Designing a minibinder against a PadR family transcription regulator

This site asked a binder to cover aromatic and methionine side chains while also accommodating nearby arginines, whose charges are costly to bury without a partner. The target was a PadR N-terminal domain-containing transcription regulator from Bacillota, and the binder was a helical protein of 76 residues. Every structure and binding effect here was computed, not measured.

Target sequence: MCRPSRAPKEVSVDMPHSQDSQNELDKRSQGRRGLDSPSVKARMARFMEPCILLLLTAEKSHGYELMERLRRFGFDGTSSDMATLYRTLRQLEEDHMVESAWEEGSQGPPKRVYQLTEEGRALLGEWISVVRENRDRLTTLIDAYDCRRDRDCMPYAAEQNGGIEE

Starting binder: MSFEKKLKELMKELKGMSDEAAEARIKEFLKEVYNELKKEGKKKGLSEKEVNMLMSSYYEDAYEKEDDLKEAKKKQ

Computed backbone of the complex, before any changes:
């Protein structure tokens, strides 16, 4: 009955959506390649799933409230972020990680309330384990880059792991 | 025209499309609705928060209708 882990071995995302042409124009006006690219932002979009799971551990929530709370993790609430939010919630519900019901009695269109299942809590734990591992790998990469750059500036000073101190 | 009427008309258009084309069309439709709602809201004094709350509901309605359409296609 329990589902196997859905957390990815690496933080990667599905291909980007309909905003590519605007992002291409931005790249050309900046004259840079890679750093502000749509592919980098698209890879960060899979990060929304563990953020959603985390926010739902505290309380059930409407989709709009989730989008507002996601801002603290760097999501801007653009139409692209709104589309990603809904498709993520739908996928989580299909997999029984999240449940939803229509809320009655509000003014305006009916709104869905989303809440976390016990399976979703377990999925969050798996996500956090993967995220920690990736953080450690990224730290190793950044440290190696910083160490190599500093060695180029300081001849023969840093042959050991902690050789740059100051 | 109201969002419900626009969505109903869109669903008729989608019946003749592949699932991939339908998904792309819904994405464009919601982008158009968002832009239109921002313009009308500015004229009528709606805040950006109010606009975004309505759009959240519109996304939920549209994707539910997309799921209904996919389910109906499987039964045929």
């Amino acid at each position: 009955m329990c589902r196997p882990s859905r957390a990815p071995k690496e933080v990667s995302v599905d291909m980007p959506h309909s905003q590519d042409s605007q992002n291409e124009l931005d790249k050309r006006s900046q004259g840079r390649r890679g750093l502000d690219s749509p592919s980098v932002k698209a890879r960060m979009a899979r990060f929304m799933e563990p953020c959603i799971l985390l926010l739902l551990t505290a309380e059930k929530s409407h989709g709009y409230e989730l989008m507002e709370r996601l801002r603290r993790f760097g999501f801007d609430g653009t139409s692209s972020d709104m589309a990603t939010l809904y498709r993520t919630l739908r996928q989580l519900e299909e997999d029984h990680m999240v449940e939803s019901a229509w809320e009655e009695g509000s003014q305006g269109p009916p709104k869905r309330v989303y809440q976390l299942t016990e399976e979703g809590r377990a999925l969050l734990g798996e996500w956090i384990s993967v995220v920690r591992e990736n953080r450690d790998r990224l730290t190793t990469l950044i440290d190696a880059y910083d160490c190599r750059r500093d060695r180029d500036c300081m001849p023969y000073a840093a042959e050991q792991n902690g050789g740059i101190e100051e | 025209m109201s969002f419900e009427k626009k969505l109903k008309e869109l669903m008729k258009e989608l019946k003749g499309m592949s699932d991939e084309a339908a998904e792309a069309r819904i994405k464009e439709f919601l982008k158009e609705v968002y832009n239109e709602l921002k313009k009308e809201g500015k004229k009528k004094g709606l805040s950006e928060k109010e606009v975004n709350m309505l759009m959240s509901s519109y996304y939920e309605d549209a994707y539910e209708k997309e799921d209904d359409l996919k389910e109906a296609k499987k039964k045929q």

The binder initially engaged mainly through helix 3, which ran from target Tyr64 past Met82 and Tyr86 to Arg87 and Arg90, with support from helix 2. Each candidate was made from the best design so far, called the parent.

E23F+S57R ranked about level with the parent, which was retained. In binder helix 2, Phe23 still lay against target Arg87 but lacked the glutamate's salt bridge. In helix 3, Arg57 reached target Trp102 and hydrogen bonded to the Pro110 backbone, where serine had made only glancing contact. The gain and loss may have cancelled.

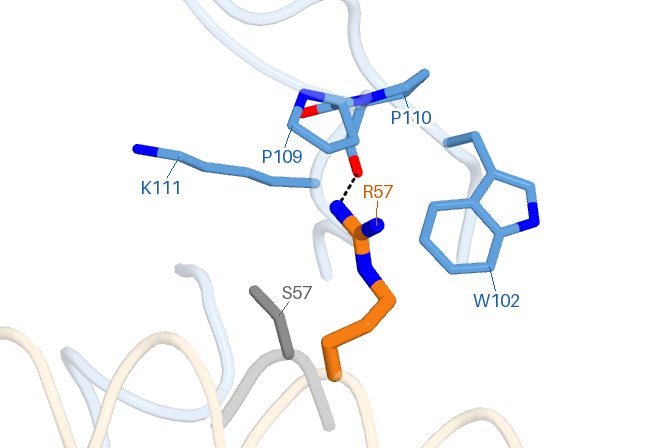
S57R near target Trp102, Pro109 and Pro110, with the old side chain gray, the new one orange and target residues blue. Here and below, any dashes link polar atoms that lie close in one sampled model; some don't hold up in repeat predictions, and the text doesn't count them.

M55S+Y59H was a poorer predicted binder. Binder Tyr59 had rested on target Met82 and Ala83 and hydrogen bonded to the Ser79 backbone, while binder Met55 only grazed Met82. The candidate could not be placed reliably, but both replacements were smaller and more polar, and may have covered that patch less well.

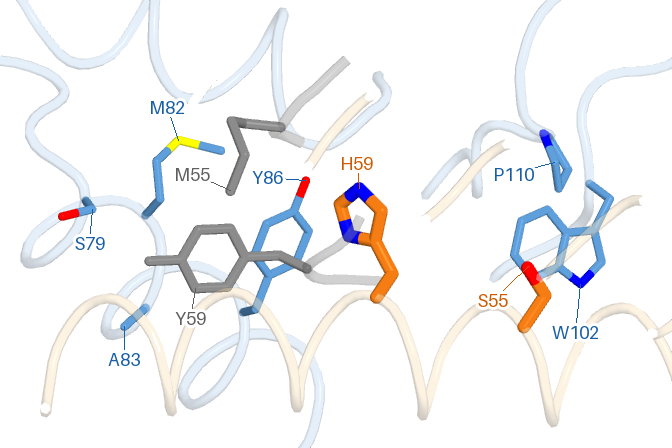
Y59H and M55S with target Ser79, Met82, Ala83 and Tyr86.

K49I+Y59F also ranked worse. Binder Lys49 had leaned on target Tyr64, and phenylalanine at 59 kept the ring but lacked the hydroxyl for bonding to target Ser79. With no dependable model of the complex, either mutation could have been responsible.

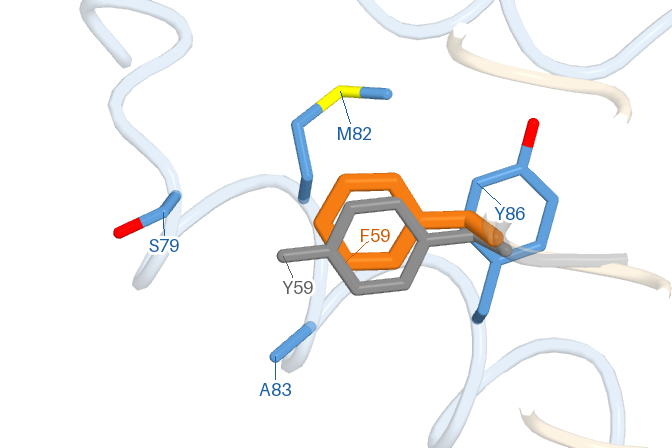
Y59F with target Ser79, Met82, Ala83 and Tyr86.

Y59E+Y63I was predicted to destabilize the complex. It removed neighboring rings from binder helix 3, including Tyr63, which had lain against target Tyr86 and Arg87. The new arrangement was uncertain, though a carboxylate seemed a poor match for the nonpolar surface of target Met82 and Ala83.

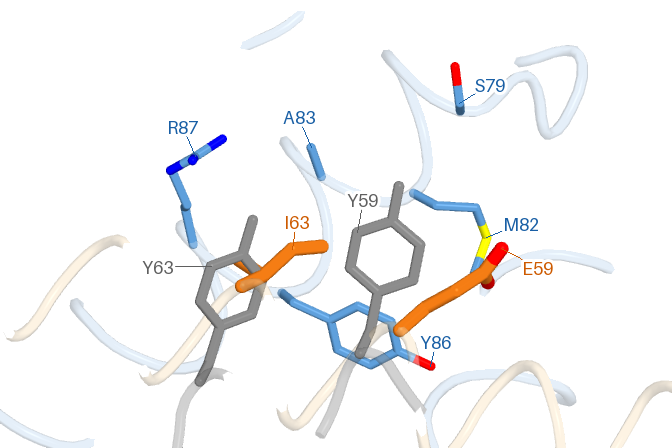
Y63I and Y59E with target Met82, Ala83, Tyr86 and Arg87.

E23D+K27L+S57I was expected to hurt. Of the original binder residues, only Glu23 had a substantial contact, its salt bridge with target Arg87. The shorter aspartate might have struggled to reach, but no trustworthy structure emerged to explain the result.

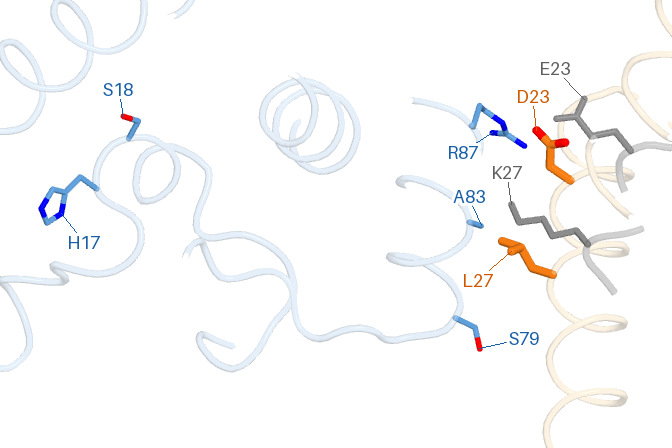
K27L and E23D with target Ser79, Ala83 and Arg87.

E60L+Y63W was predicted to bind worse. Binder Glu60, in helix 3, had nestled against target Tyr86 and Arg112, hydrogen bonding to the Arg112 backbone and to Tyr114. A leucine side chain could not make those bonds, and tryptophan at 63 needed more room than tyrosine. How the candidate would sit remained unclear.

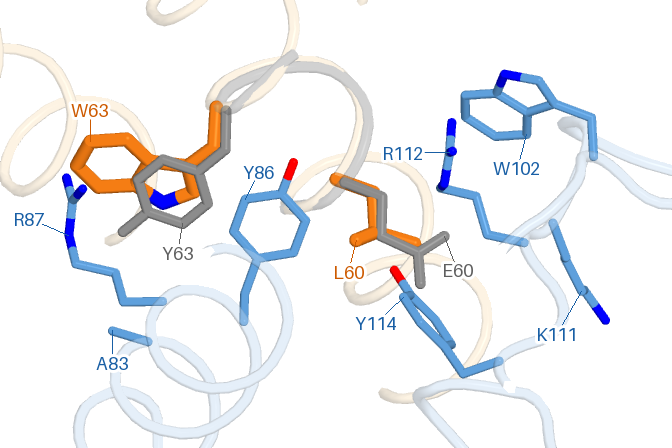
E60L and Y63W laid onto the parent's pose, with target Tyr86, Arg87, Arg112 and Tyr114.

N35A+K38E ranked better and became the parent. Neither binder position touched the target consistently before or after, although neighboring Tyr34 picked up a contact with target Met82. Alanine favors helices and the added negative charge may have suited this arginine-rich site, but direct contacts at the mutated positions did not explain the gain.

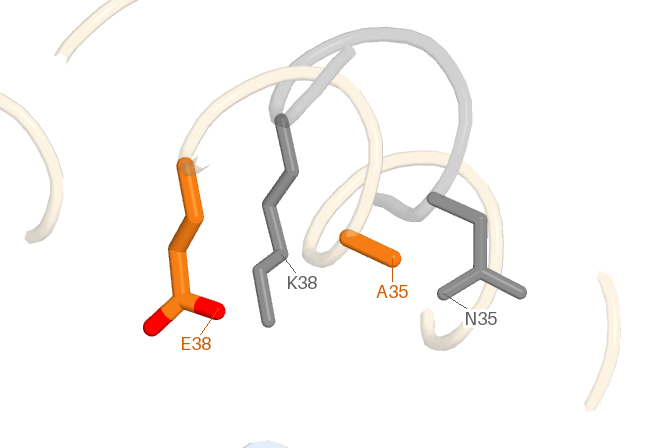
N35A and K38E, with no target residue near enough to draw.

N52I+E60N was a far poorer predicted binder. In this parent, binder Asn52 hydrogen bonded to target Glu68 and touched Met82. Isoleucine could not keep that bond, while asparagine at 60 lacked the charge and reach that glutamate had offered target Arg112 and Tyr114. No convincing placement was found.

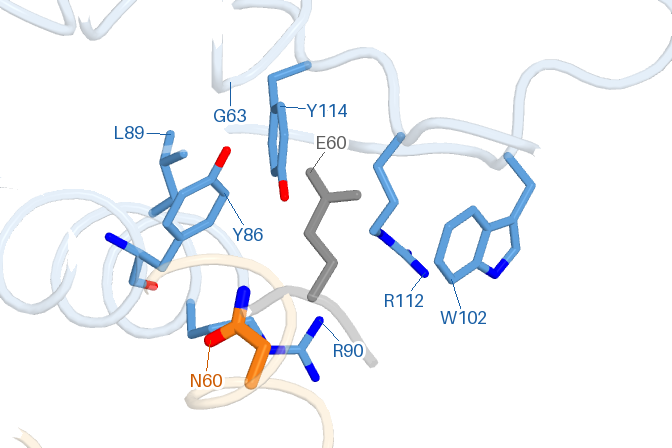
E60N laid onto the parent's pose, with target Tyr86, Trp102, Arg112 and Tyr114.

E60L+Y63F ranked far worse. The binding geometry was unresolved, but phenylalanine preserved the ring that binder Tyr63 had set against target Tyr86. The more drastic change, replacing the hydrogen-bonding carboxylate of binder Glu60 with a hydrocarbon, was therefore the likelier cause.

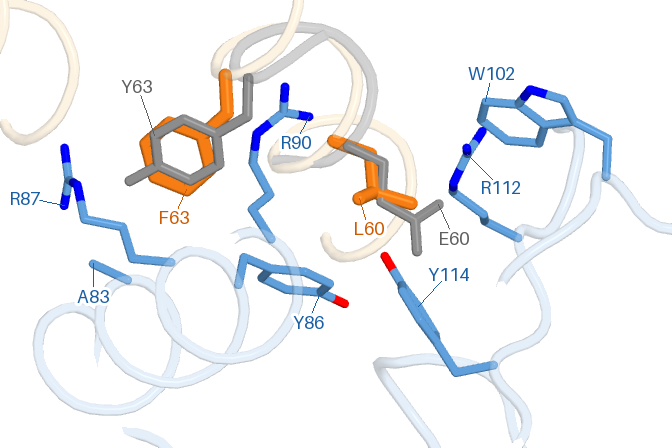
E60L and Y63F with target Tyr86, Arg90, Arg112 and Tyr114.

M53V+Y59Q+E60K was predicted to destabilize the complex severely. Along helix 3, it shortened the side chain resting on target Tyr64, removed the ring covering target Met82, Ala83 and Tyr86, and introduced a positive charge where glutamate had faced target Arg112. Any of these could have contributed, and the complex could not be modelled with confidence.

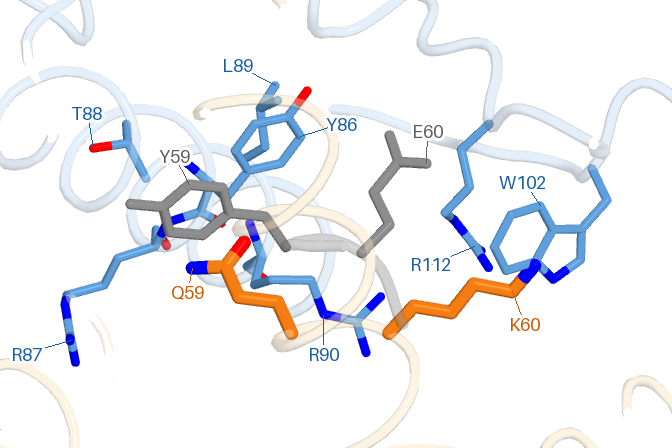
E60K and Y59Q laid onto the parent's pose, with target Tyr86, Arg90, Trp102 and Arg112.

E23R+E60A was predicted to bind far worse. Binder Glu23 had paired with target Arg87, so arginine probably turned attraction into repulsion, and alanine at 60 had no side-chain group to bond with target Arg112 or Tyr114. Again the binder had no well-defined position.

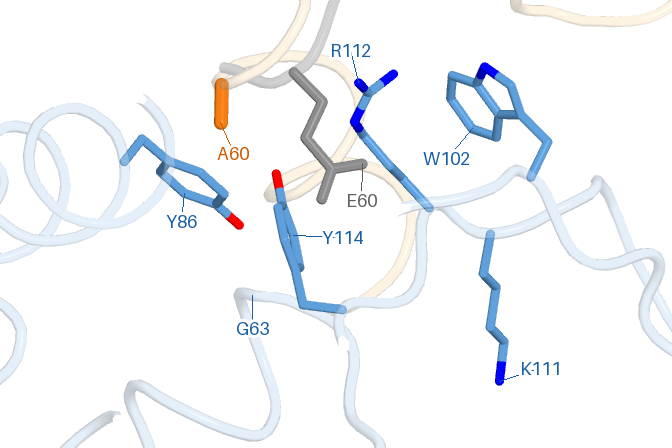
E60A with target Tyr86, Trp102, Arg112 and Tyr114.

K27E+K74A was a far better predicted binder and was carried forward. Binder Lys27, in helix 2, had held its positive charge close to target Arg87, whereas Glu27 formed a salt bridge with that arginine and touched target Ala83. Binder Glu23 switched from target Arg87 to Arg90, which also brought it near the like charge of target Glu94. Binder position 74 had no lasting contact in either form, so the charge reversal at 27 was the likelier source of the gain, though it was not tested alone.

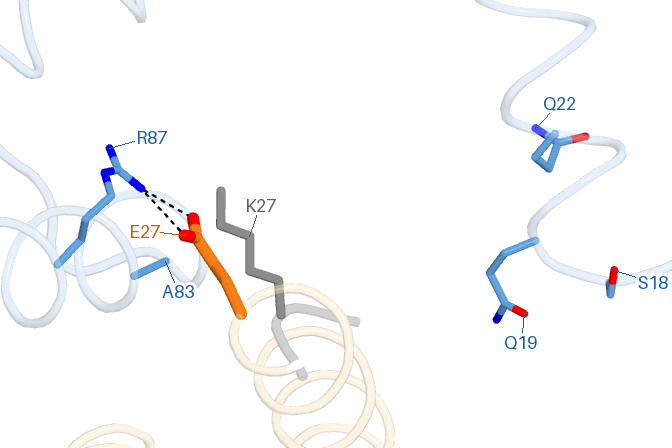
K27E with target Gln22, Ala83 and Arg87.

Y34F+S56L+Y59D ranked far worse. Binder Ser56 had hydrogen bonded to target Tyr86, and binder Tyr59 had covered target Met82, Ala83 and Tyr86. The candidate docked differently, with its Leu56 against target Trp102, its Asp59 paired with target Arg112, and its Phe34 on target Thr78 and Ser79. The new salt bridge apparently did not make up for the lost central contacts.

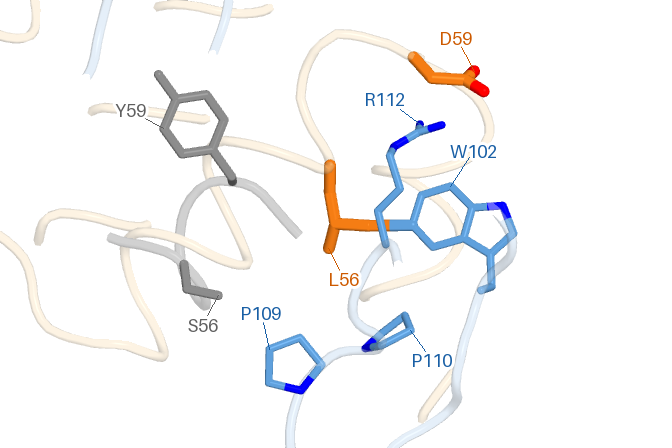
S56L and Y59D with target Trp102, Pro110 and Arg112, the parent laid onto the candidate's pose.

E23D+N52I+E64Q was predicted to stabilize the complex and became the parent. Binder Asn52 had only brushed the target, but Ile52 settled against target Tyr64, Met67 and Met82, a natural setting for a nonpolar side chain. Binder Gln64 kept the glutamate's contact with target Trp102 and added hydrogen bonds to it and Arg112. Binder Asp23 withdrew from the interface, giving up the salt bridge to target Arg90 but also escaping Glu94. Binder Ser56 gained a hydrogen bond to the backbone of target Tyr64. No single mutation could be credited, but the result suggested that E60N had been the main liability in N52I+E60N, albeit on a different parent.

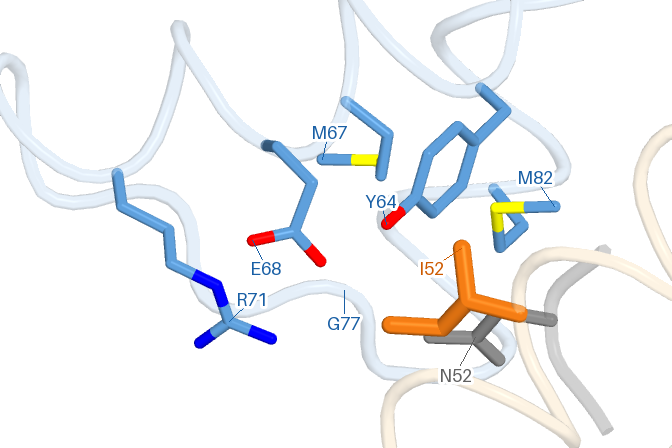
N52I with target Tyr64, Met67, Glu68 and Met82.

K31S+S56N+Q64L was expected to hurt greatly. Binder Leu64 touched target Trp102 and Arg112 but lost the glutamine's hydrogen bonds. Binder Asn56 kept the bond to target Tyr86 and made broader contact, while position 31 stayed marginal. Elsewhere, binder Tyr34 lost its hold on target Gly77 and Thr78, and binder Glu48 lost a salt bridge to target Arg71. The extra packing seemed a poor trade for those polar interactions.

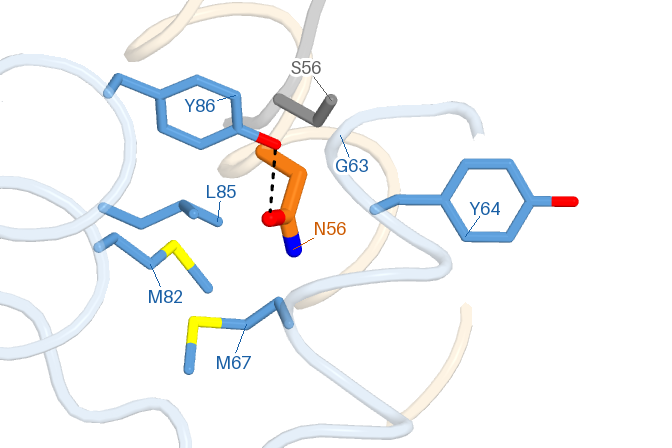
S56N with target Tyr64, Met67, Met82 and Tyr86.

Y34T+Y63E was predicted to bind far worse. Binder Tyr34 had hydrogen bonded to the target Gly77 backbone and lain across Thr78, Ser79 and Met82, a span probably beyond threonine. Binder Tyr63 had rested on target Arg90. Glutamate might in principle have paired with that arginine, but no reliable complex was obtained.

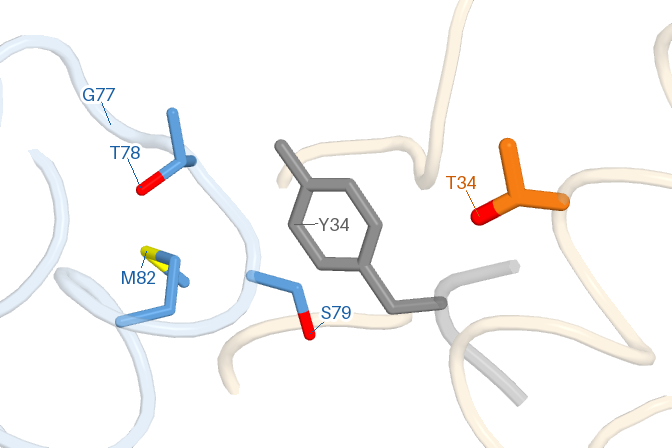
Y34T laid onto the parent's pose, with target Gly77, Thr78, Ser79 and Met82.

The best design overall carried E23D+K27E+N35A+K38E+N52I+E64Q+K74A. It ranked far better than the start, and its interface was predicted with confidence.

Final binder: MSFEKKLKELMKELKGMSDEAADARIEEFLKEVYAELEKEGKKKGLSEKEVIMLMSSYYEDAYQKEDDLKEAKAKQ

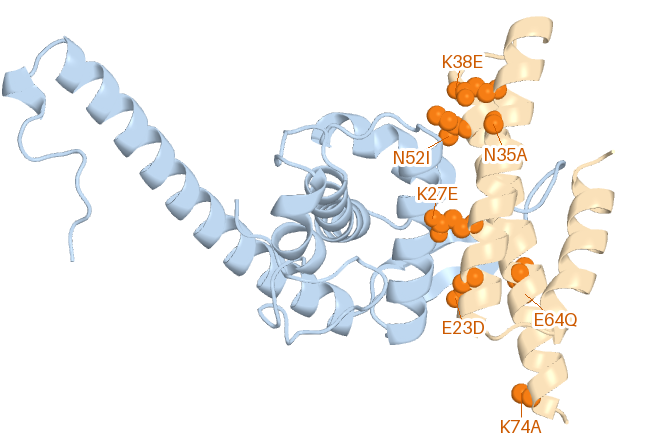
The final complex, with the target pale blue, the binder pale orange and the mutated side chains as orange spheres.

At the center of this site, the predictions favored nonpolar and aromatic side chains. Binder Ile52 met target Tyr64, Met67 and Met82, with binder Met53 also on Tyr64. Tyrosines at binder positions 34, 59 and 63 covered, respectively, the target's Gly77 to Ser79 stretch, its Met82, Ala83 and Tyr86 patch, and its Arg90.

Beside these they favored hydrogen-bonding groups of suitable length: a small serine at binder position 56 for target Tyr64 and Tyr86, glutamate at 60 for target Tyr86, Tyr114 and the Arg112 backbone, and glutamine at 64 for target Trp102 and Arg112. The other arginines were matched by acids, with binder Glu27 at target Arg87, binder Glu48 at target Arg71, and binder Glu66 and Asp67 at target Arg90, where binder Lys70 remained a possible source of repulsion.

The predictions argued against positive charge facing target Arg87 and against trading these hydrogen bonds for bulk. Every candidate that replaced binder Tyr34, Tyr59, Glu60 or Tyr63 ranked worse, so those residues looked best preserved, with the caveat that each was always mutated alongside something else.